# Fitting a minibinder to a hydrolase's strand and helices

An exposed strand offers backbone groups that need hydrogen-bond partners, while the nonpolar side chains beside it need shelter from water. How can one small protein provide both? That is the problem facing a 67-residue minibinder at this site on an alpha/beta hydrolase fold-3 domain-containing protein from an unclassified Pseudogymnoascus.

Target sequence: MDSPKYSKFDISAVTYKVVNGKDIKAYVLTPKNIPSGNHPIVVKFHGGFFVSGNSLYPDWYPQWSLDYCLLHSAIIVTGDYRLLPEAAGAEIYEDVSDVWDWIRNHLQPHLDSSKPGVQADFDKILLQGESAGGAISIVSALSQLKVVLTWVTHRLLRGRMKEKVVD

Starting binder: SLIIVVINKGGSDEPDLVIELEKEGDRLRVIIVTPNGSRELDIDLRESSDEEVLSEIMQGIRAVLNS

The two are predicted to dock like this:
Amino acid sequence: MDSPKYSKFDISAVTYKVVNGKDIKAYVLTPKNIPSGNHPIVVKFHGGFFVSGNSLYPDWYPQWSLDYCLLHSAIIVTGDYRLLPEAAGAEIYEDVSDVWDWIRNHLQPHLDSSKPGVQADFDKILLQGESAGGAISIVSALSQLKVVLTWVTHRLLRGRMKEKVVD
Amino acid sequence: SLIIVVINKGGSDEPDLVIELEKEGDRLRVIIVTPNGSRELDIDLRESSDEEVLSEIMQGIRAVLNS
């Protein structure tokens, strides 16, 4: 969490759900000198084939993405999700859905408290995925555009949907 | 409505894949861009199941990555 890689950002950790007494975290990163006003949102999902990884592991967070966010004063949200084998595939996609619910309902209230004057622009959302997080990002985009009316998270985590194409 | 998805390998210093998704009514326009080329899809959501939409997009990505 406290890596030099993130030194130009303020980082807030939030709990977006509790499962069996354990918090599952999301992280909001804002450039330290973010001005008041309306800002784009970058939502990122980590990789690791659903068996490893976390949102802020420095070696897997690409520097170009951080540089892009600094240049455009973007607000970054990245949520942890539960991992196989402890969680089922369906539970992982439930976590992803719950991160989006937190973003839609609680990001702005969080910013109002932590960064007064900063507004998240929900019309300017960029999704970013690393490796297996790419599949999560594509499904998230389709869900957020209401293209996929039935949440199809089970299909992506069933054997039929674990093809190498999205790794 | 428009969403842009950027995908890269873990640890990569540049994106490997950019996907633009734009929904207008019952039409979904998908633009897939890689260093090797690009591809555009136009999907009629009235005539496609959720699984068919996802499959078309994944096939489009595979086609561009393999070109």

The binder's first strand pairs with the backbone of target L127, G129 and S131. Its other strands, a loop and its helix meet a largely nonpolar surface extending from target I138 to L156. Each step modifies the incumbent, the best design so far. All structures and binding effects here are computed and would need experiments to confirm them.

## I19A, L28P and R62Y

What follows from I19A and L28P in the strands, with R62Y in the helix? They are predicted to destabilize the complex greatly, leaving no reliable pose. In the incumbent, I19 meets target I138 and L28 meets target V147, while R62 has no lasting partner. Alanine removes nonpolar bulk and proline can disrupt a strand, so either could be responsible.

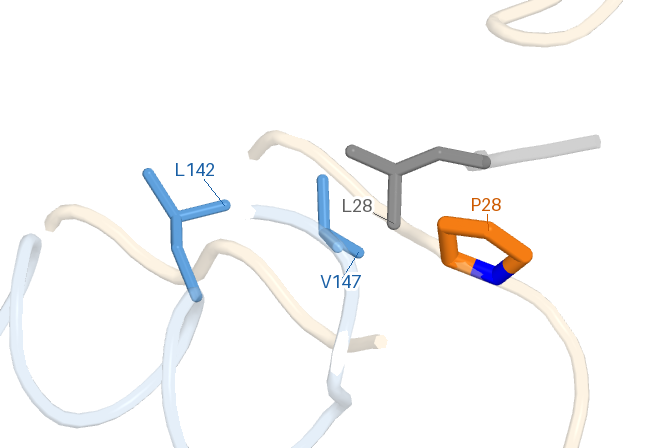
L28P overlaid on the earlier pose near target L142 and V147, with the old side chain gray, the new one orange and target residues blue. Dashes in these pictures mark polar contacts in a single prediction; the text follows the consensus of the predictions, so the two can differ.

## I4L, S12A and E14M

How do I4L in the first strand and the loop replacements S12A and E14M fare? Predicted binding is essentially unchanged, and the incumbent stays. Leucine, like isoleucine, rests against target L126 and keeps the backbone bond to L127. Both loop positions only graze the target, before and after.

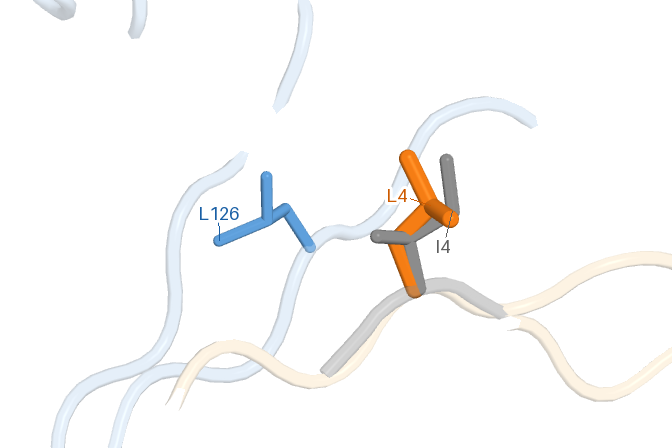
I4L beside target L126.

## K23G, L54W and M58S

What if strand replacement K23G accompanies L54W and M58S in the helix? The variant underperforms badly in silico, with no dependable pose. Previously, K23 bonds to the backbone of target L145 and K146, L54 meets target L156, and M58 skims target I138. Glycine cannot make those side-chain bonds, and tryptophan may be too bulky, but the effects cannot be separated.

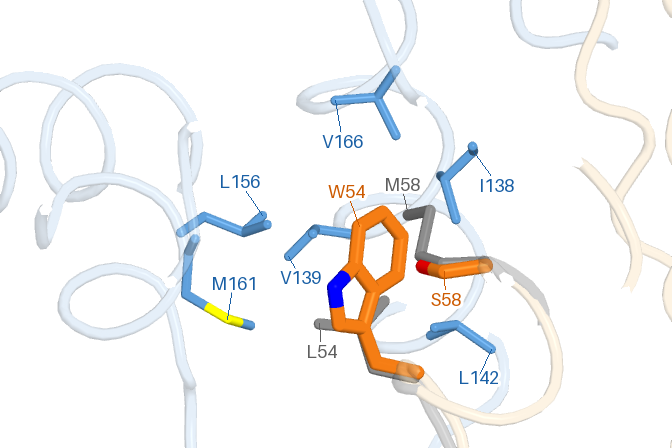
L54W and M58S overlaid on the earlier pose near target I138, L142 and L156.

## V6F and S12F

What do two phenylalanines, V6F and S12F, do? They are computed to be about neutral and are not kept. F6 retains valine's strand pairing and its contacts with target W64 and L126. Loop residue F12 reaches target D59 through P62, and binder E51 gains target L156, but G10 loses its bond to target S131. More contact need not mean better predicted binding.

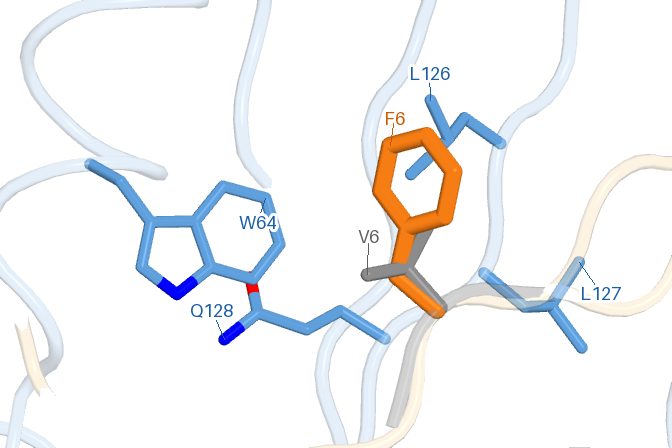
V6F with target W64, L126, L127 and Q128.

## K9L, D13P and L21F

How about K9L and D13P in the loop, with L21F in the second strand? Predicted binding is improved, making this the incumbent. Where L21 merely brushes target A141, L142 and L145, the larger ring settles against them. The loop positions remain marginal, and G10 loses its bond to target S131. Filling the nonpolar patch is a likely explanation, though no variant isolates it.

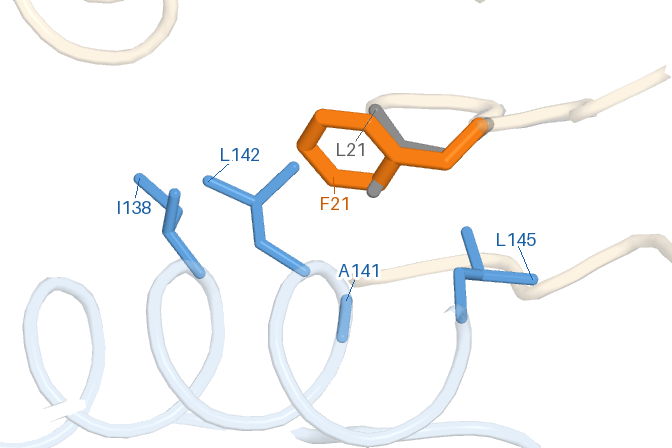
L21F with target I138, A141, L142 and L145.

## P15H, K23R and L45H

Where do K23R and the loop replacements P15H and L45H lead? They are computed to be highly unfavorable, and no credible pose emerges. The incumbent sets P15 against target W64, K23 against target L145, and L45 against target V147. Polar histidines may suit these nonpolar partners poorly, whereas arginine preserves lysine's charge.

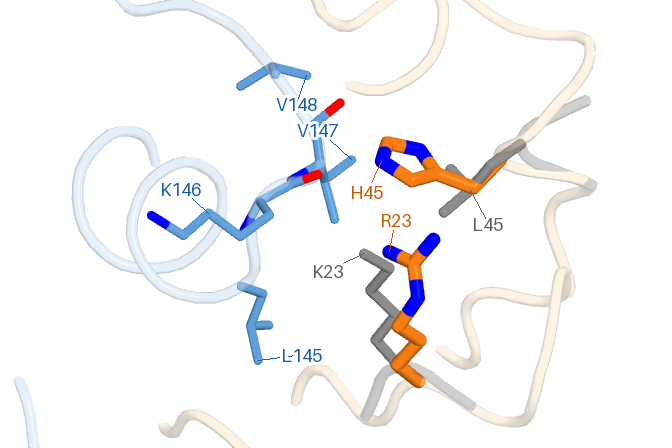
K23R and L45H overlaid on the earlier pose near target L145 through V148.

## L9I, F21L and E51K

What happens with L9I, the reversal F21L, and E51K in the helix? Predicted binding is sharply reduced. L21 keeps target L145 but gives up A141 and L142, K51 loses glutamate's contact with target L156, and I9 no longer grazes target S131. A new bond from N8 to target W64 does not compensate. This supports a role for the ring, although the charge reversal may also matter.

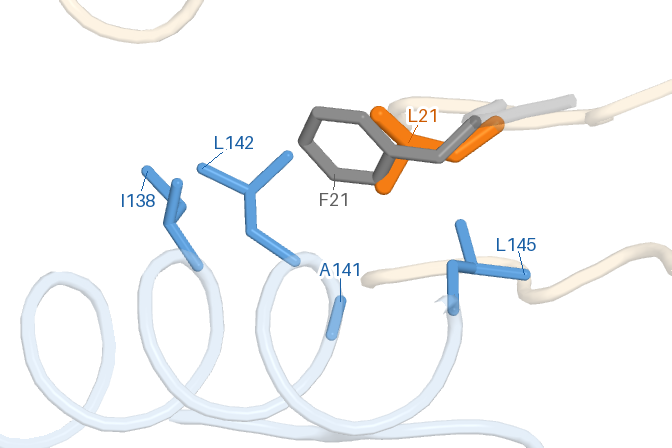
F21L with target I138, A141, L142 and L145.

## P13K, L28A and L54I

How does the complex respond to P13K, L28A and L54I? The set is predicted to destabilize it severely, and the binder cannot be placed reliably. P13 is peripheral in the incumbent, but L28 covers target V147 and L54 meets target T153. Alanine probably falls short of V147, and beta-branched isoleucine may fit the helix less well.

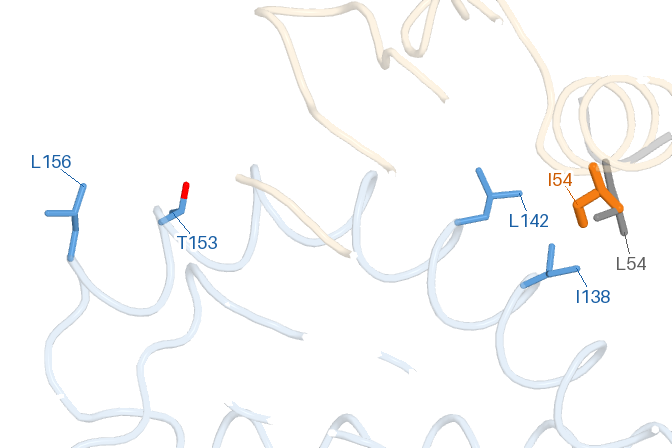
L54I with target I138, L142, T153 and L156.

## I7V, P13D and K23R

What comes of I7V, P13D and K23R? The variant roughly ties in silico, so the incumbent stands. In the first strand, the shorter V7 keeps target G134 but loses I138. R23 adds a bond to the backbone of target K146, while position 13 still only skims target W64. A loss and a gain may be cancelling.

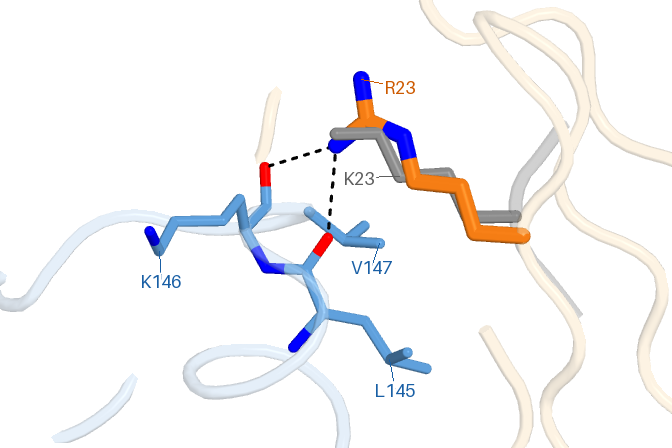
K23R beside target L145, K146 and V147.

## V6A and D50Q

What is the effect of V6A in the first strand with D50Q in the helix? The pair is predicted to stabilize the complex and is carried forward. A6 gives up target L126 but keeps W64 and the strand pairing. Q50 retains target V148 and the bond to L149 while adding V147, and binder N8 gains a bond to target W64. A longer, neutral side chain plausibly suits the nonpolar target loop better than aspartate.

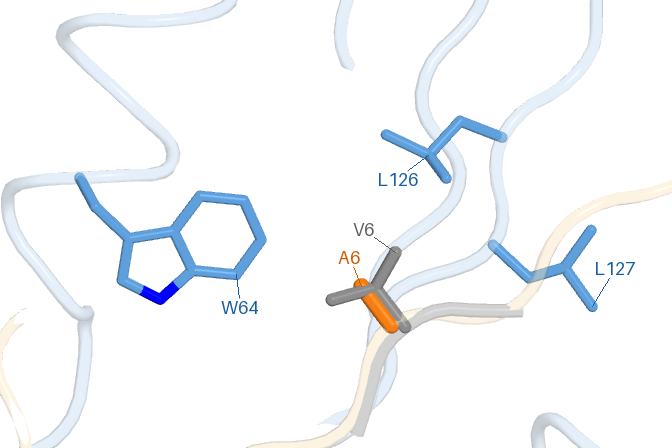
V6A with target W64, L126 and L127.

## K23R and L28Q

How do K23R and L28Q perform together? They underperform by a wide margin in silico, yielding no trustworthy pose. Arginine has already preserved lysine's bond to target L145 in another variant, so suspicion falls on Q28, which puts a polar amide where leucine covers target V147.

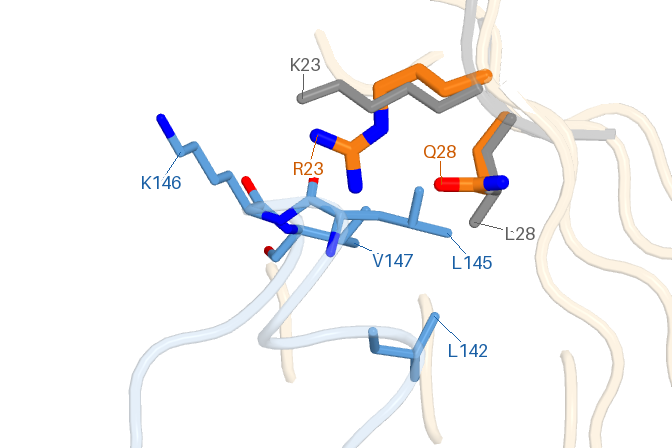
K23R and L28Q overlaid on the earlier pose near target L142, L145, K146 and V147.

## I4P, E14G and K23R

And if K23R comes with I4P and E14G? This combination is computed to be favorable and becomes the incumbent. R23 again bonds to the backbone of target K146 as well as L145, as its broad guanidinium group allows. P4 keeps target L126 and the backbone bond to L127, since proline can still accept a hydrogen bond. G14, like glutamate, only brushes target W64. Arginine's extra bond also appears in an earlier tie, so it cannot take sole credit.

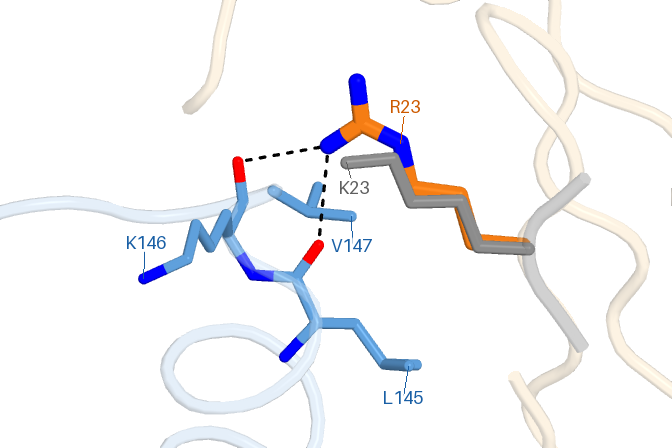
K23R with target L145, K146 and V147.

## I7V and F21Y

What do the strand replacements I7V and F21Y bring? Predicted binding is greatly reduced, with no convincing pose. In the incumbent, I7 meets target G134 and I138, and F21 lies among target I138, A141, L142 and L145. Because V7 is tolerated in an earlier step, the likelier cost is burying tyrosine's hydroxyl among nonpolar groups.

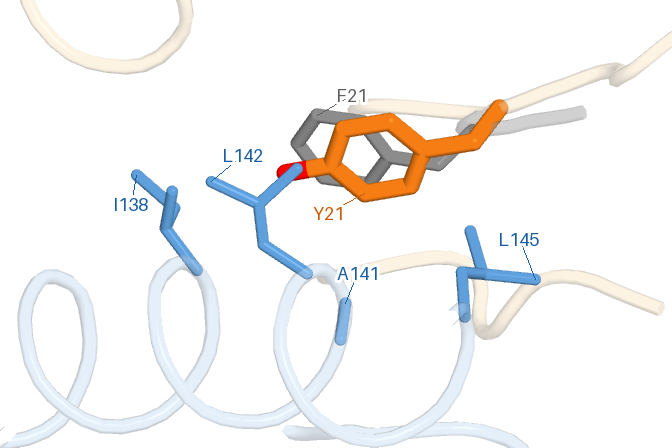
F21Y overlaid on the earlier pose near target I138, A141, L142 and L145.

## L9D and I19M

What about L9D in the loop and I19M in the second strand? They are computed to be strongly unfavorable. M19 still meets target I138, but D9 loses leucine's faint touch on target S131, and the binder shifts. Although P15 gains target L157, N8 and R23 lose their bonds to target S131 and K146, respectively, and L28 leaves target V147. Either the new charge or methionine's different shape might drive the shift.

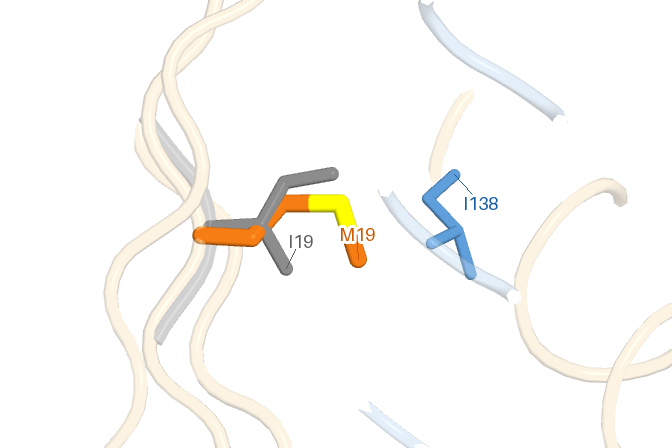
I19M beside target I138, with the old binder overlaid on the new pose.

## S12N and E51F

How does a variant with S12N and E51F compare? It underperforms the incumbent in silico. Position 12 grazes target W64 either way, but E51 has a salt bridge to target R155, whereas F51 finds no stable partner. Losing that charge pair probably explains the decline.

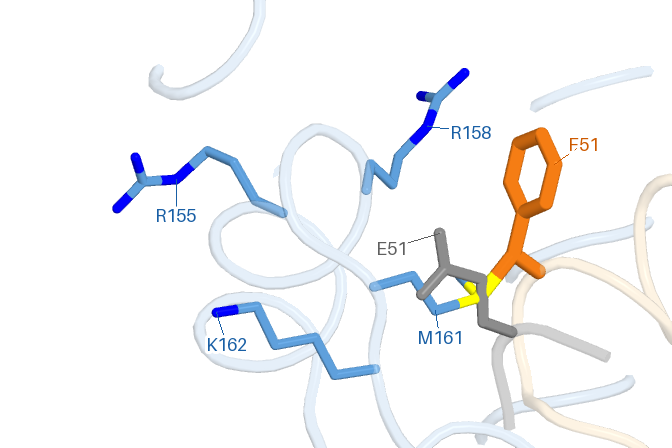
E51F with target R155, R158, M161 and K162.

## R39K and I57V

What results from R39K in the fourth strand and I57V in the helix? The variant outperforms the incumbent in silico, and both replacements are kept. Position 39 has no persistent target contact with either residue. V57 gives up target L142 and just skims I138, while binder V53 gains target V147. The smaller side chain may let the helix settle differently, but the contacts do not clearly explain the gain.

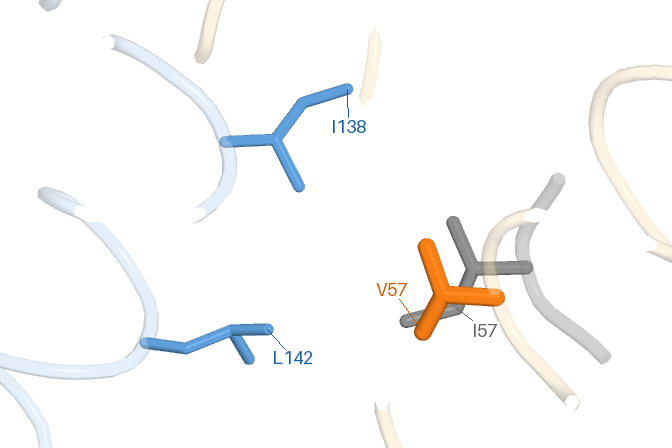
I57V with target I138 and L142.

## What this target asks of a binder

That last variant is the best overall, with predicted binding far better than the start and a confidently modelled interface. It carries I4P, V6A, K9L, D13P, E14G, L21F, K23R, R39K, D50Q and I57V.

Final binder: SLIPVAINLGGSPGPDLVIEFEREGDRLRVIIVTPNGSKELDIDLRESSQEEVLSEVMQGIRAVLNS

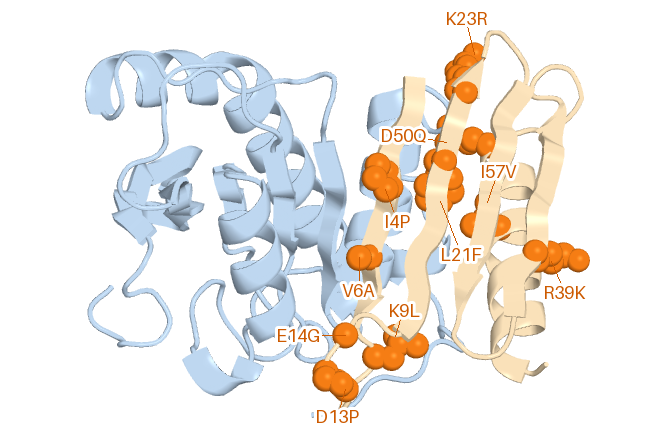
The final complex, with the target pale blue, the binder pale orange and side chains that differ from the start as orange spheres.

The predictions favor a strand whose positions 4, 6 and 8 pair with the backbone of target L127, G129 and S131, with some freedom of side chain at 4 and 6. Around it they favor nonpolar cover: P15 on target W64, I7 and I19 on target I138, phenylalanine at 21 against target A141 and L142, leucines at 28 and 45 on target V147, and L54 by target L156.

Polar residues are favored where they have partners: arginine at 23 for the backbone of target L145 and K146, glutamine at 50 for that of target L149, and glutamate at 51 for target R155.

The predictions disfavor variants that shrink L28, add polarity at 21, 28 or 45, reshape I19 or L54, or remove the negative charge at 51. Since these replacements all come in groups, each single-position preference remains an inference.